The binder, an antibody Fv, covered a surface of beta-microseminoprotein from Papio anubis that was built mostly of β-strands. Both ends of the target chain lay within this patch, where cysteines and hydrophobic side chains mingled with polar and charged ones. Every structure and binding outcome described here was predicted by computation, and none came from an assay.

Target sequence: SCSFMPNERFPGDSTRECTDLKGNKHPINSKWQTDNCEACTCYETEIICCTLIATPVGYDKNKCQRIFKKEECKYIVVEKKNPKKTCPIDQWIL

Starting design: VH: QVQLQESGPGLVKPSQTLSLTCSFSGFSLSWGGSGVGWIRQPSGKGLEWLAHILFNAQEFYNPSLKSRLTISKDTSKNQVSLKITSVTAADTAVYFCAHWPIGPSAFAYWGQGTLVTVSS VL: DIQMTQSTSSLSASVGDRVTITCRASQSISRYLNWYQQKPGKAVKLLIYYASRLQSGVPSRFSGSGSGTDYTLTISSLQQEDFATYFCQQGYRLLLTFGQGTKLEIK

A model of the two together, with the target as the first chain:
Amino acid sequence: SCSFMPNERFPGDSTRECTDLKGNKHPINSKWQTDNCEACTCYETEIICCTLIATPVGYDKNKCQRIFKKEECKYIVVEKKNPKKTCPIDQWIL
Amino acid sequence: QVQLQESGPGLVKPSQTLSLTCSFSGFSLSWGGSGVGWIRQPSGKGLEWLAHILFNAQEFYNPSLKSRLTISKDTSKNQVSLKITSVTAADTAVYFCAHWPIGPSAFAYWGQGTLVTVSS
Amino acid sequence: DIQMTQSTSSLSASVGDRVTITCRASQSISRYLNWYQQKPGKAVKLLIYYASRLQSGVPSRFSGSGSGTDYTLTISSLQQEDFATYFCQQGYRLLLTFGQGTKLEIK
């Protein structure tokens, strides 16, 4: 999913940049990643942030469980009885 | 400026493996949200998505073709490759690579395409 | 799989016309719908992403709308360079699918 935030600047501000919700400054056309596994881009009129996380939903929920790997911003799906063995996934959502 | 270019064999015989390479510049696959995908178009027909690979090495394949497809990346060379095994005449098409940047969940930049003909 | 249907395969129009092209998804895709333009001999061009957002460098006469399963691309005043084939594509499921295309021809 994505969120869209207006890029409003003060009168007289000559810098071409965005200010994110934490107050950090980002140049126009720059890209950054948040602590919540979102990828953000600064545009002239808005900041667009989208999740990096593809969530598995098509797997055998009786035999398998999904585990979130925050460092890579992704899930893996493994067998409950043997977490070293991965499970097939046939559907993801954003 | 983002640029992508496909290269391939032009002509492939039936039952062989088709290998395609996408070389790109203006972005990196080591950065979050970036991805490259492959789309093909048989003559006079529509667009068919084949596969894509993301910055975190997750791979996604068209289910009707999954057993025959392999996508891979070489981040240091700015390249993404696609292999299609056991080709037939139905695999004759123009093959495009395209870049999925952060934000729109869409292929924002496309290569010019490369024609691959499968013929005896 | 989510099927994308463009019910009109070919559409004739004149320069200056307002043109609407439709696309229907087999299930709700929550506005993860993109529109592309293809001309012979040219790279495919993204026009609209997330149902209604205009890609950089695309003229403002192009607009998109819709939600759920029904989406439209509108060209408010058709130009000579807009004669092309238009494809919709869903990005809601990561197993992507395209509509069959709508060819826009000179009347």
């Amino acid at each position: 999913s994505c969120s869209f935030m207006p890029n409003e600047r003060f009168p007289g501000d000559s810098t071409r940049e965005c200010t994110d919700l934490k107050g950090n400054k980002h140049p126009i056309n720059s890209k950054w990643q948040t602590d919540n596994c979102e990828a953000c881009t600064c545009y002239e009129t808005e900041i667009i942030c989208c999740t990096l996380i593809a969530t598995p939903v098509g797997y055998d929920k009786n035999k398998c469980q999904r585990i979130f790997k925050k460092e890579e911003c992704k899930y893996i799906v493994v067998e409950k009885k043997n977490p070293k063995k991965t499970c097939p996934i046939d559907q993801w959502i954003l | 400026q983002v640029q992508l270019q496909e290269s391939g064999p032009g002509l492939v015989k039936p039952s062989q493996t088709l290998s395609l390479t996408c070389s790109f510049s203006g972005f990196s696959l080591s950065w979050g949200g970036s991805g490259v995908g492959w789309i093909r178009q048989p003559s006079g027909k529509g667009l068919e998505w084949l596969a894509h690979i993301l910055f975190n090495a997750q791979e996604f394949y068209n289910p009707s073709l999954k057993s025959r497809l392999t996508i891979s990346k070489d981040t240091s060379k700015n390249q993404v490759s696609l292999k299609i095994t056991s080709v037939t005449a139905a695999d004759t098409a123009v093959y495009f690579c395209a870049h999925w940047p952060i934000g729109p969940s869409a292929f924002a930049y496309w290569g010019q395409g490369t024609l691959v003909t499968v013929s005896s | 799989d989510i099927q994308m249907t463009q019910s009109t395969s070919s559409l004739s129009a004149s320069v200056g016309d307002r043109v609407t092209i439709t696309c229907r998804a087999s299930q709700s895709i929550s506005r993860y719908l993109n529109w592309y333009q293809q001309k012979p001999g040219k790279a495919v061009k993204l026009l609209i992403y997330y149902a209604s957002r205009l890609q950089s460098g695309v003229p403002s006469r192009f607009s998109g709308s819709g939600s759920g399963t029904d989406y439209t691309l509108t060209i408010s005043s058709l130009q000579q360079e807009d004669f092309a084939t238009y494809f919709c594509q869903q990005g809601y499921r990561l197993l992507l699918t395209f509509g069959q295309g709508t060819k826009l021809e000179i009347k």

Residues are numbered sequentially along each chain, without an antibody numbering scheme. In the starting model, heavy-chain W31 lay against target K31 and W32, while the second heavy-chain loop, CDR-H2, reached target L52, E72, K74 and W92. Light-chain CDR-L2 met target F4 and E46, and CDR-L3 covered the target's C-terminal residues. This design served as the first running best.

## Round 1: heavy-chain G103T, light-chain L94G

Together, heavy-chain G103T and light-chain L94G were predicted to be probably harmful, and neither was kept. In CDR-H3, the glycine had only grazed target C2 and C50, and the threonine did little more against I48 and C50. In CDR-L3, the leucine had nestled among target A54, W92 and L94, whereas glycine kept just a faint contact with the last of these. Giving up hydrophobic contact for little return may have been the cost, but the effects of the two substitutions could not be separated.

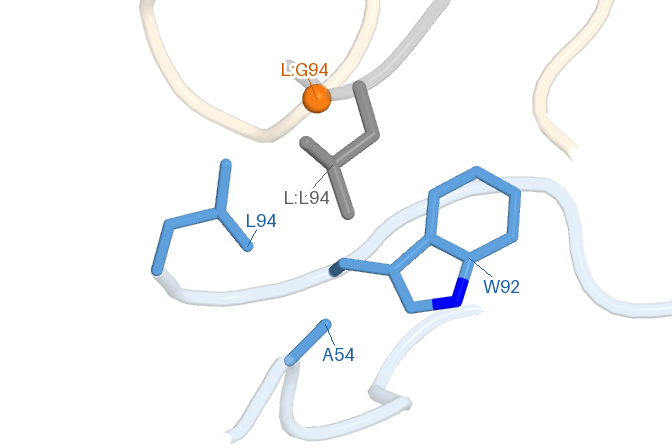
Light-chain L94G is shown with the old side chain in gray, the new residue in orange, and target A54, W92 and L94 in blue. In every panel, a dashed line is a polar contact in that particular model; only those that persist from model to model count as bonds in the text.

## Round 2: heavy-chain P101D

Heavy-chain P101D was predicted to be helpful and gave a new running best. The CDR-H3 proline had scarcely reached target K31, but aspartate formed a salt bridge with it. Nearby, heavy-chain W31 gained a hydrogen bond to the backbone of target W32 and a contact with A39, and heavy-chain I102 settled against target C50. Pairing the lysine's positive charge was the likeliest source of the gain, although removing a rigid proline may also have let the loop fit better.

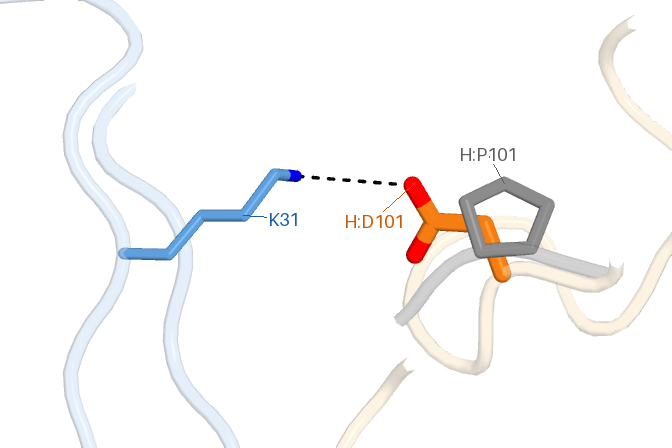
Heavy-chain P101D is shown beside target K31.

## Round 3: heavy-chain W31Y and S105F

The combination of heavy-chain W31Y and S105F was predicted to be harmful and was dropped. The CDR-H1 tryptophan had rested on target K31, W32 and A39 and bonded to the W32 backbone, while tyrosine held no stable contact. In CDR-H3, a serine that brushed target C2 became a phenylalanine lying against target L94. Heavy-chain I102 also left target C50 for K31. The bulky new ring may have disturbed CDR-H3, but neither substitution could be blamed alone.

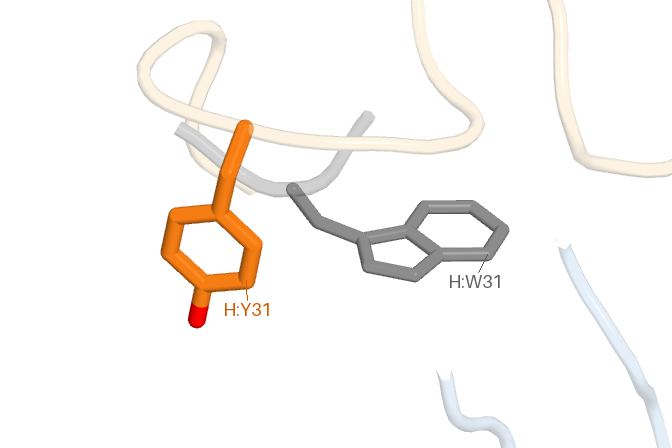
Heavy-chain W31Y is shown with the old binder laid onto the new pose, and no target residue is close enough to be drawn.

## Round 4: light-chain R53L

The prediction for light-chain R53L was slightly harmful, so arginine stayed. At this CDR-L2 position, arginine had both leaned on target F4 and formed a salt bridge with target E46. Leucine preserved the contact with the aromatic ring but had no charge to offer the glutamate. The small penalty suggested that the ion pair made a modest contribution.

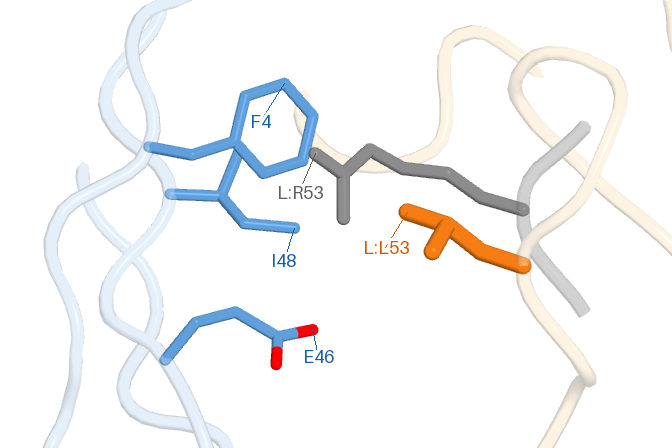
Light-chain R53L is shown with target F4, E46 and I48.

## Round 5: heavy-chain W31T and G32S

Heavy-chain W31T with G32S was predicted to be harmless but no improvement, leaving the running best unchanged. Threonine retained only a glancing contact with target K31 in place of the tryptophan's broad footprint. Next door, where glycine had skimmed target Q33, A39 and L52, serine lay against Q33 and hydrogen-bonded to it. The salt bridge from heavy-chain D101 to target K31 also disappeared. Either the new contacts offset these losses, or the lost ones mattered less than they appeared to.

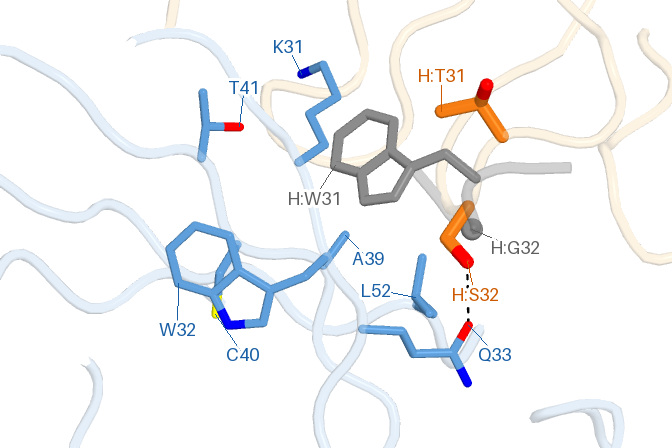
Heavy-chain W31T and G32S are shown with target residues including K31, W32, Q33 and A39.

## Round 6: heavy-chain I102Y

In CDR-H3, heavy-chain I102Y was predicted to be neutral and was not carried forward. Isoleucine had sat against target C50, and the longer tyrosine reached T51 and L52 instead. Light-chain Y50 picked up contacts with target C2 and C50, while heavy-chain W31 lost its backbone hydrogen bond and its contact with target A39. This stretch of the target seemed to accept either an aliphatic or an aromatic partner.

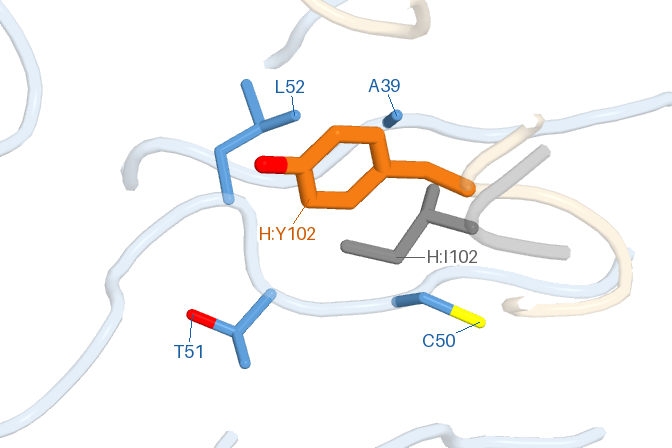
Heavy-chain I102Y is shown with target A39, C50, T51 and L52.

## Round 7: heavy-chain N56D

Heavy-chain N56D was predicted to be harmless, though without benefit, and the running best stood. The CDR-H2 asparagine had touched target E72 and K74 and made backbone-mediated hydrogen bonds with them. Aspartate kept only a marginal contact with E72, as might be expected of an acid near a glutamate. The heavy-chain D101 salt bridge was again absent, while heavy-chain F60 and P63 gained contacts with target A54 and D90, respectively. The contacts did not readily explain why the losses cost so little.

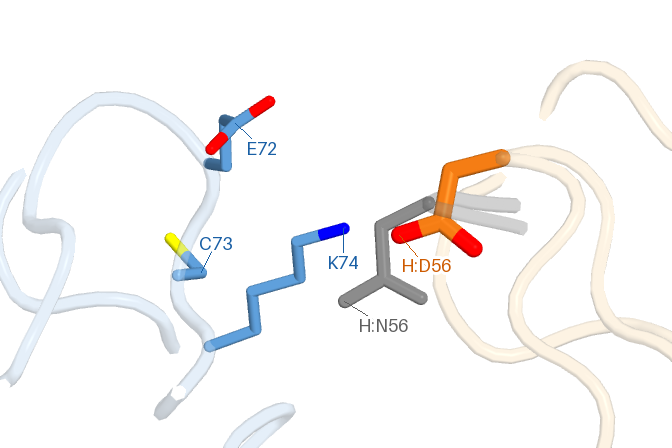
Heavy-chain N56D is shown with target E72, C73 and K74.

## Round 8: heavy-chain G33V

Predicted to be harmful, heavy-chain G33V was set aside. The CDR-H1 glycine had made only slight contact with target A39 and L52, and valine pressed against both. At the same time, heavy-chain W31 came away from target K31 and W32. A branched side chain may have crowded the loop or denied it a backbone shape open to glycine, so that closer local contact came with a poorer overall fit.

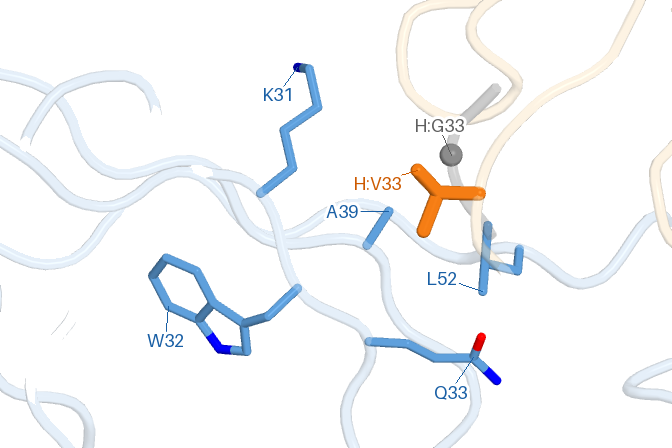
Heavy-chain G33V is shown with target K31, W32, Q33, A39 and L52.

## Round 9: heavy-chain W31F and F60I

Pairing heavy-chain W31F with F60I was predicted to be harmful, and both were discarded. Phenylalanine at position 31 still lay on target K31 and W32, but it lost A39 and, lacking the indole NH, the backbone hydrogen bond. In CDR-H2, isoleucine met target W92 just as phenylalanine had. A smaller, branched side chain may have matched that tryptophan less well than a flat ring, although F60I was never examined alone.

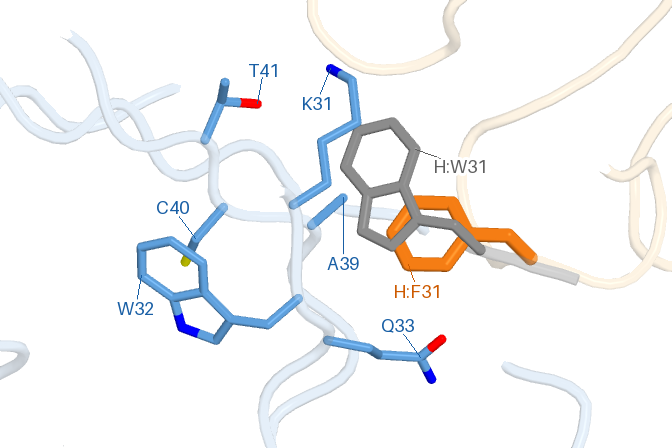
Heavy-chain W31F is shown with target residues including K31, W32 and A39.

## Round 10: heavy-chain Q58N and G103T

Heavy-chain Q58N and G103T were jointly predicted to be helpful, and both entered the running best. In CDR-H2, glutamine's contact with target K74 gave way to a hydrogen bond from asparagine to the backbone of target L52. In CDR-H3, where glycine had hardly engaged the surface, threonine fitted against target C40, T41, I48 and C50 and hydrogen-bonded to T41. Its methyl and hydroxyl groups appeared well matched to this partly polar patch. The same threonine had made little contact in round 1, so its fit seemed to depend on the rest of the binder, and the credit here belonged to the pair.

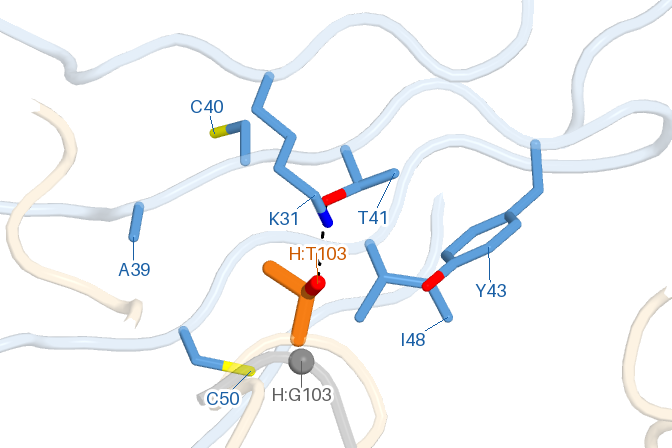
Heavy-chain G103T is shown with target residues including C40, T41, I48 and C50.

## Round 11: light-chain Y50L and R53I

Light-chain Y50L and R53I, both in CDR-L2, were predicted to be slightly harmful and were not retained. Leucine took over the tyrosine's contact with target F4, but isoleucine barely reached target E46, and the salt bridge was gone. The resemblance to round 4 supported a modest role for the positive charge, though a cost from losing the tyrosine could not be excluded.

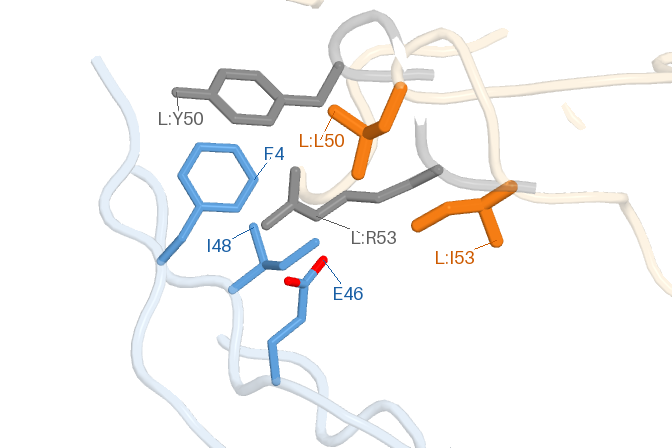
Light-chain Y50L and R53I are shown with target F4, E46 and I48.

## Round 12: heavy-chain S105Q, light-chain G91K and L94G

As a group, heavy-chain S105Q and light-chain G91K and L94G were predicted to be slightly helpful, and all three joined the running best. Glutamine rested on target C2, which the shorter serine had only brushed. In CDR-L3, lysine replaced a glycine that had no lasting contact and hydrogen-bonded to the backbone of target L94, the C-terminus, where a positive group would be chemically at home. Light-chain L94G gave up close contact with target W92 and L94, but heavy-chain F60 gained contact with both, and heavy-chain I102 with target L94. That replacement may explain why the glycine was tolerated here, although no single substitution could be credited.

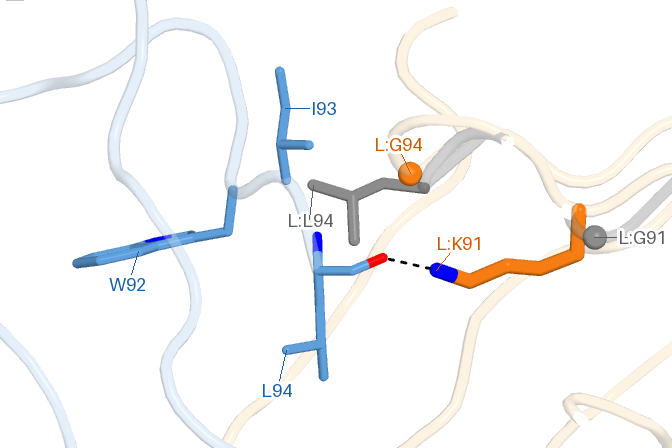
Light-chain L94G and G91K are shown with target W92, I93 and L94.

## Round 13: heavy-chain W31S

On its own, heavy-chain W31S was predicted to be harmless, but it brought no gain and tryptophan remained. Serine kept none of the tryptophan's contacts with target K31, W32 and A39. Meanwhile, heavy-chain F55 and N56 engaged target L52 and E72, respectively, perhaps in compensation. The large ring thus appeared dispensable in this background, a caution against blaming its loss for the outcomes of rounds 3 and 9.

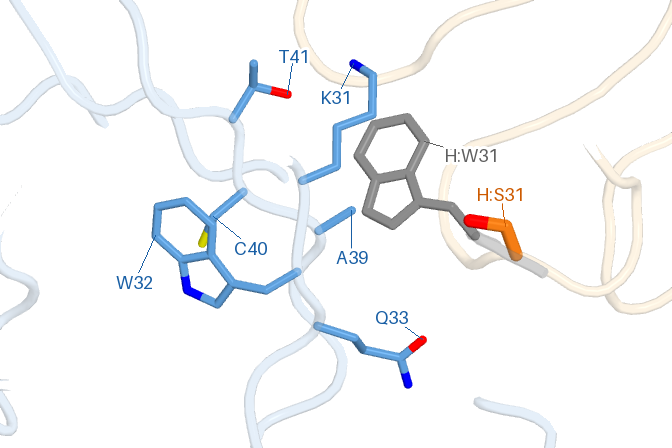
Heavy-chain W31S is shown with target residues including K31, W32 and A39.

## Round 14: heavy-chain T103L

Heavy-chain T103L was predicted to be harmful, so threonine was kept. In the running best, it lay against target C40, T41 and I48 and hydrogen-bonded to T41 and Y43. Leucine touched target I48 and C50 but could form no such bonds, and heavy-chain W31 lost its hold on target W32 and A39. This isolated change suggested that the site preferred a compact, hydroxyl-bearing side chain to a larger hydrocarbon.

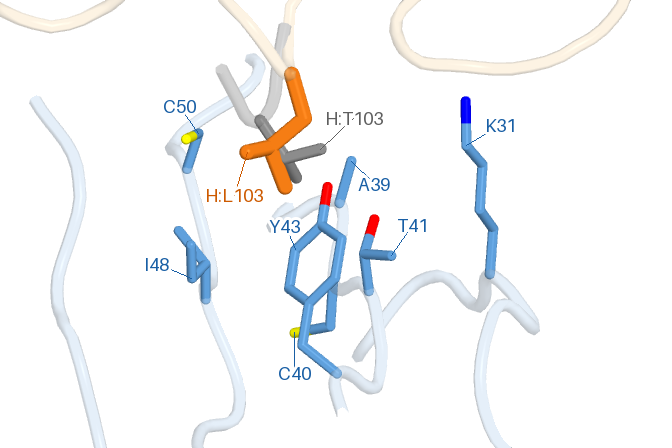
Heavy-chain T103L is shown with target residues including C40, T41, Y43, I48 and C50.

## What the predictions favored

The best design overall was that of round 12, which was predicted to bind far better than the start. It carried heavy-chain Q58N, P101D, G103T and S105Q, with light-chain G91K and L94G.

Final design: VH: QVQLQESGPGLVKPSQTLSLTCSFSGFSLSWGGSGVGWIRQPSGKGLEWLAHILFNANEFYNPSLKSRLTISKDTSKNQVSLKITSVTAADTAVYFCAHWDITPQAFAYWGQGTLVTVSS VL: DIQMTQSTSSLSASVGDRVTITCRASQSISRYLNWYQQKPGKAVKLLIYYASRLQSGVPSRFSGSGSGTDYTLTISSLQQEDFATYFCQQKYRGLLTFGQGTKLEIK

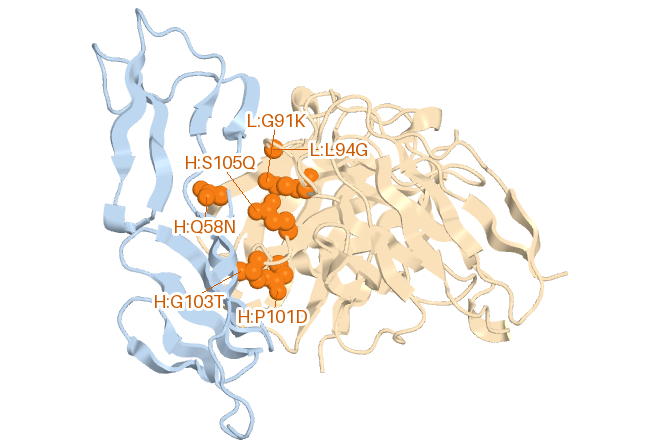
The whole final complex is shown with the target in pale blue, the binder in pale orange, and the side chains that differ from the start as orange spheres.

The final interface was modelled with confidence, and its best-supported preferences lay in CDR-H3. The predictions favored aspartate at heavy-chain 101, facing target K31, and threonine at heavy-chain 103, bonding to target T41 and Y43. Between them, heavy-chain 102 accepted isoleucine or tyrosine. Arginine at light-chain 53, opposite target E46, gave a smaller advantage.

Other preferences rested only on combined substitutions: an aromatic ring at heavy-chain 60 against target W92, asparagine at heavy-chain 58, glutamine at heavy-chain 105 on target C2, and lysine at light-chain 91 by the target's C-terminus. Heavy-chain 31 and 56 were more forgiving than their contacts implied.

The predictions argued against valine in place of glycine at heavy-chain 33, leucine at heavy-chain 103, and an uncharged hydrophobic residue at light-chain 53. Overall, they favored complementary charges and well-placed hydrogen bonds on this surface over added hydrophobic bulk.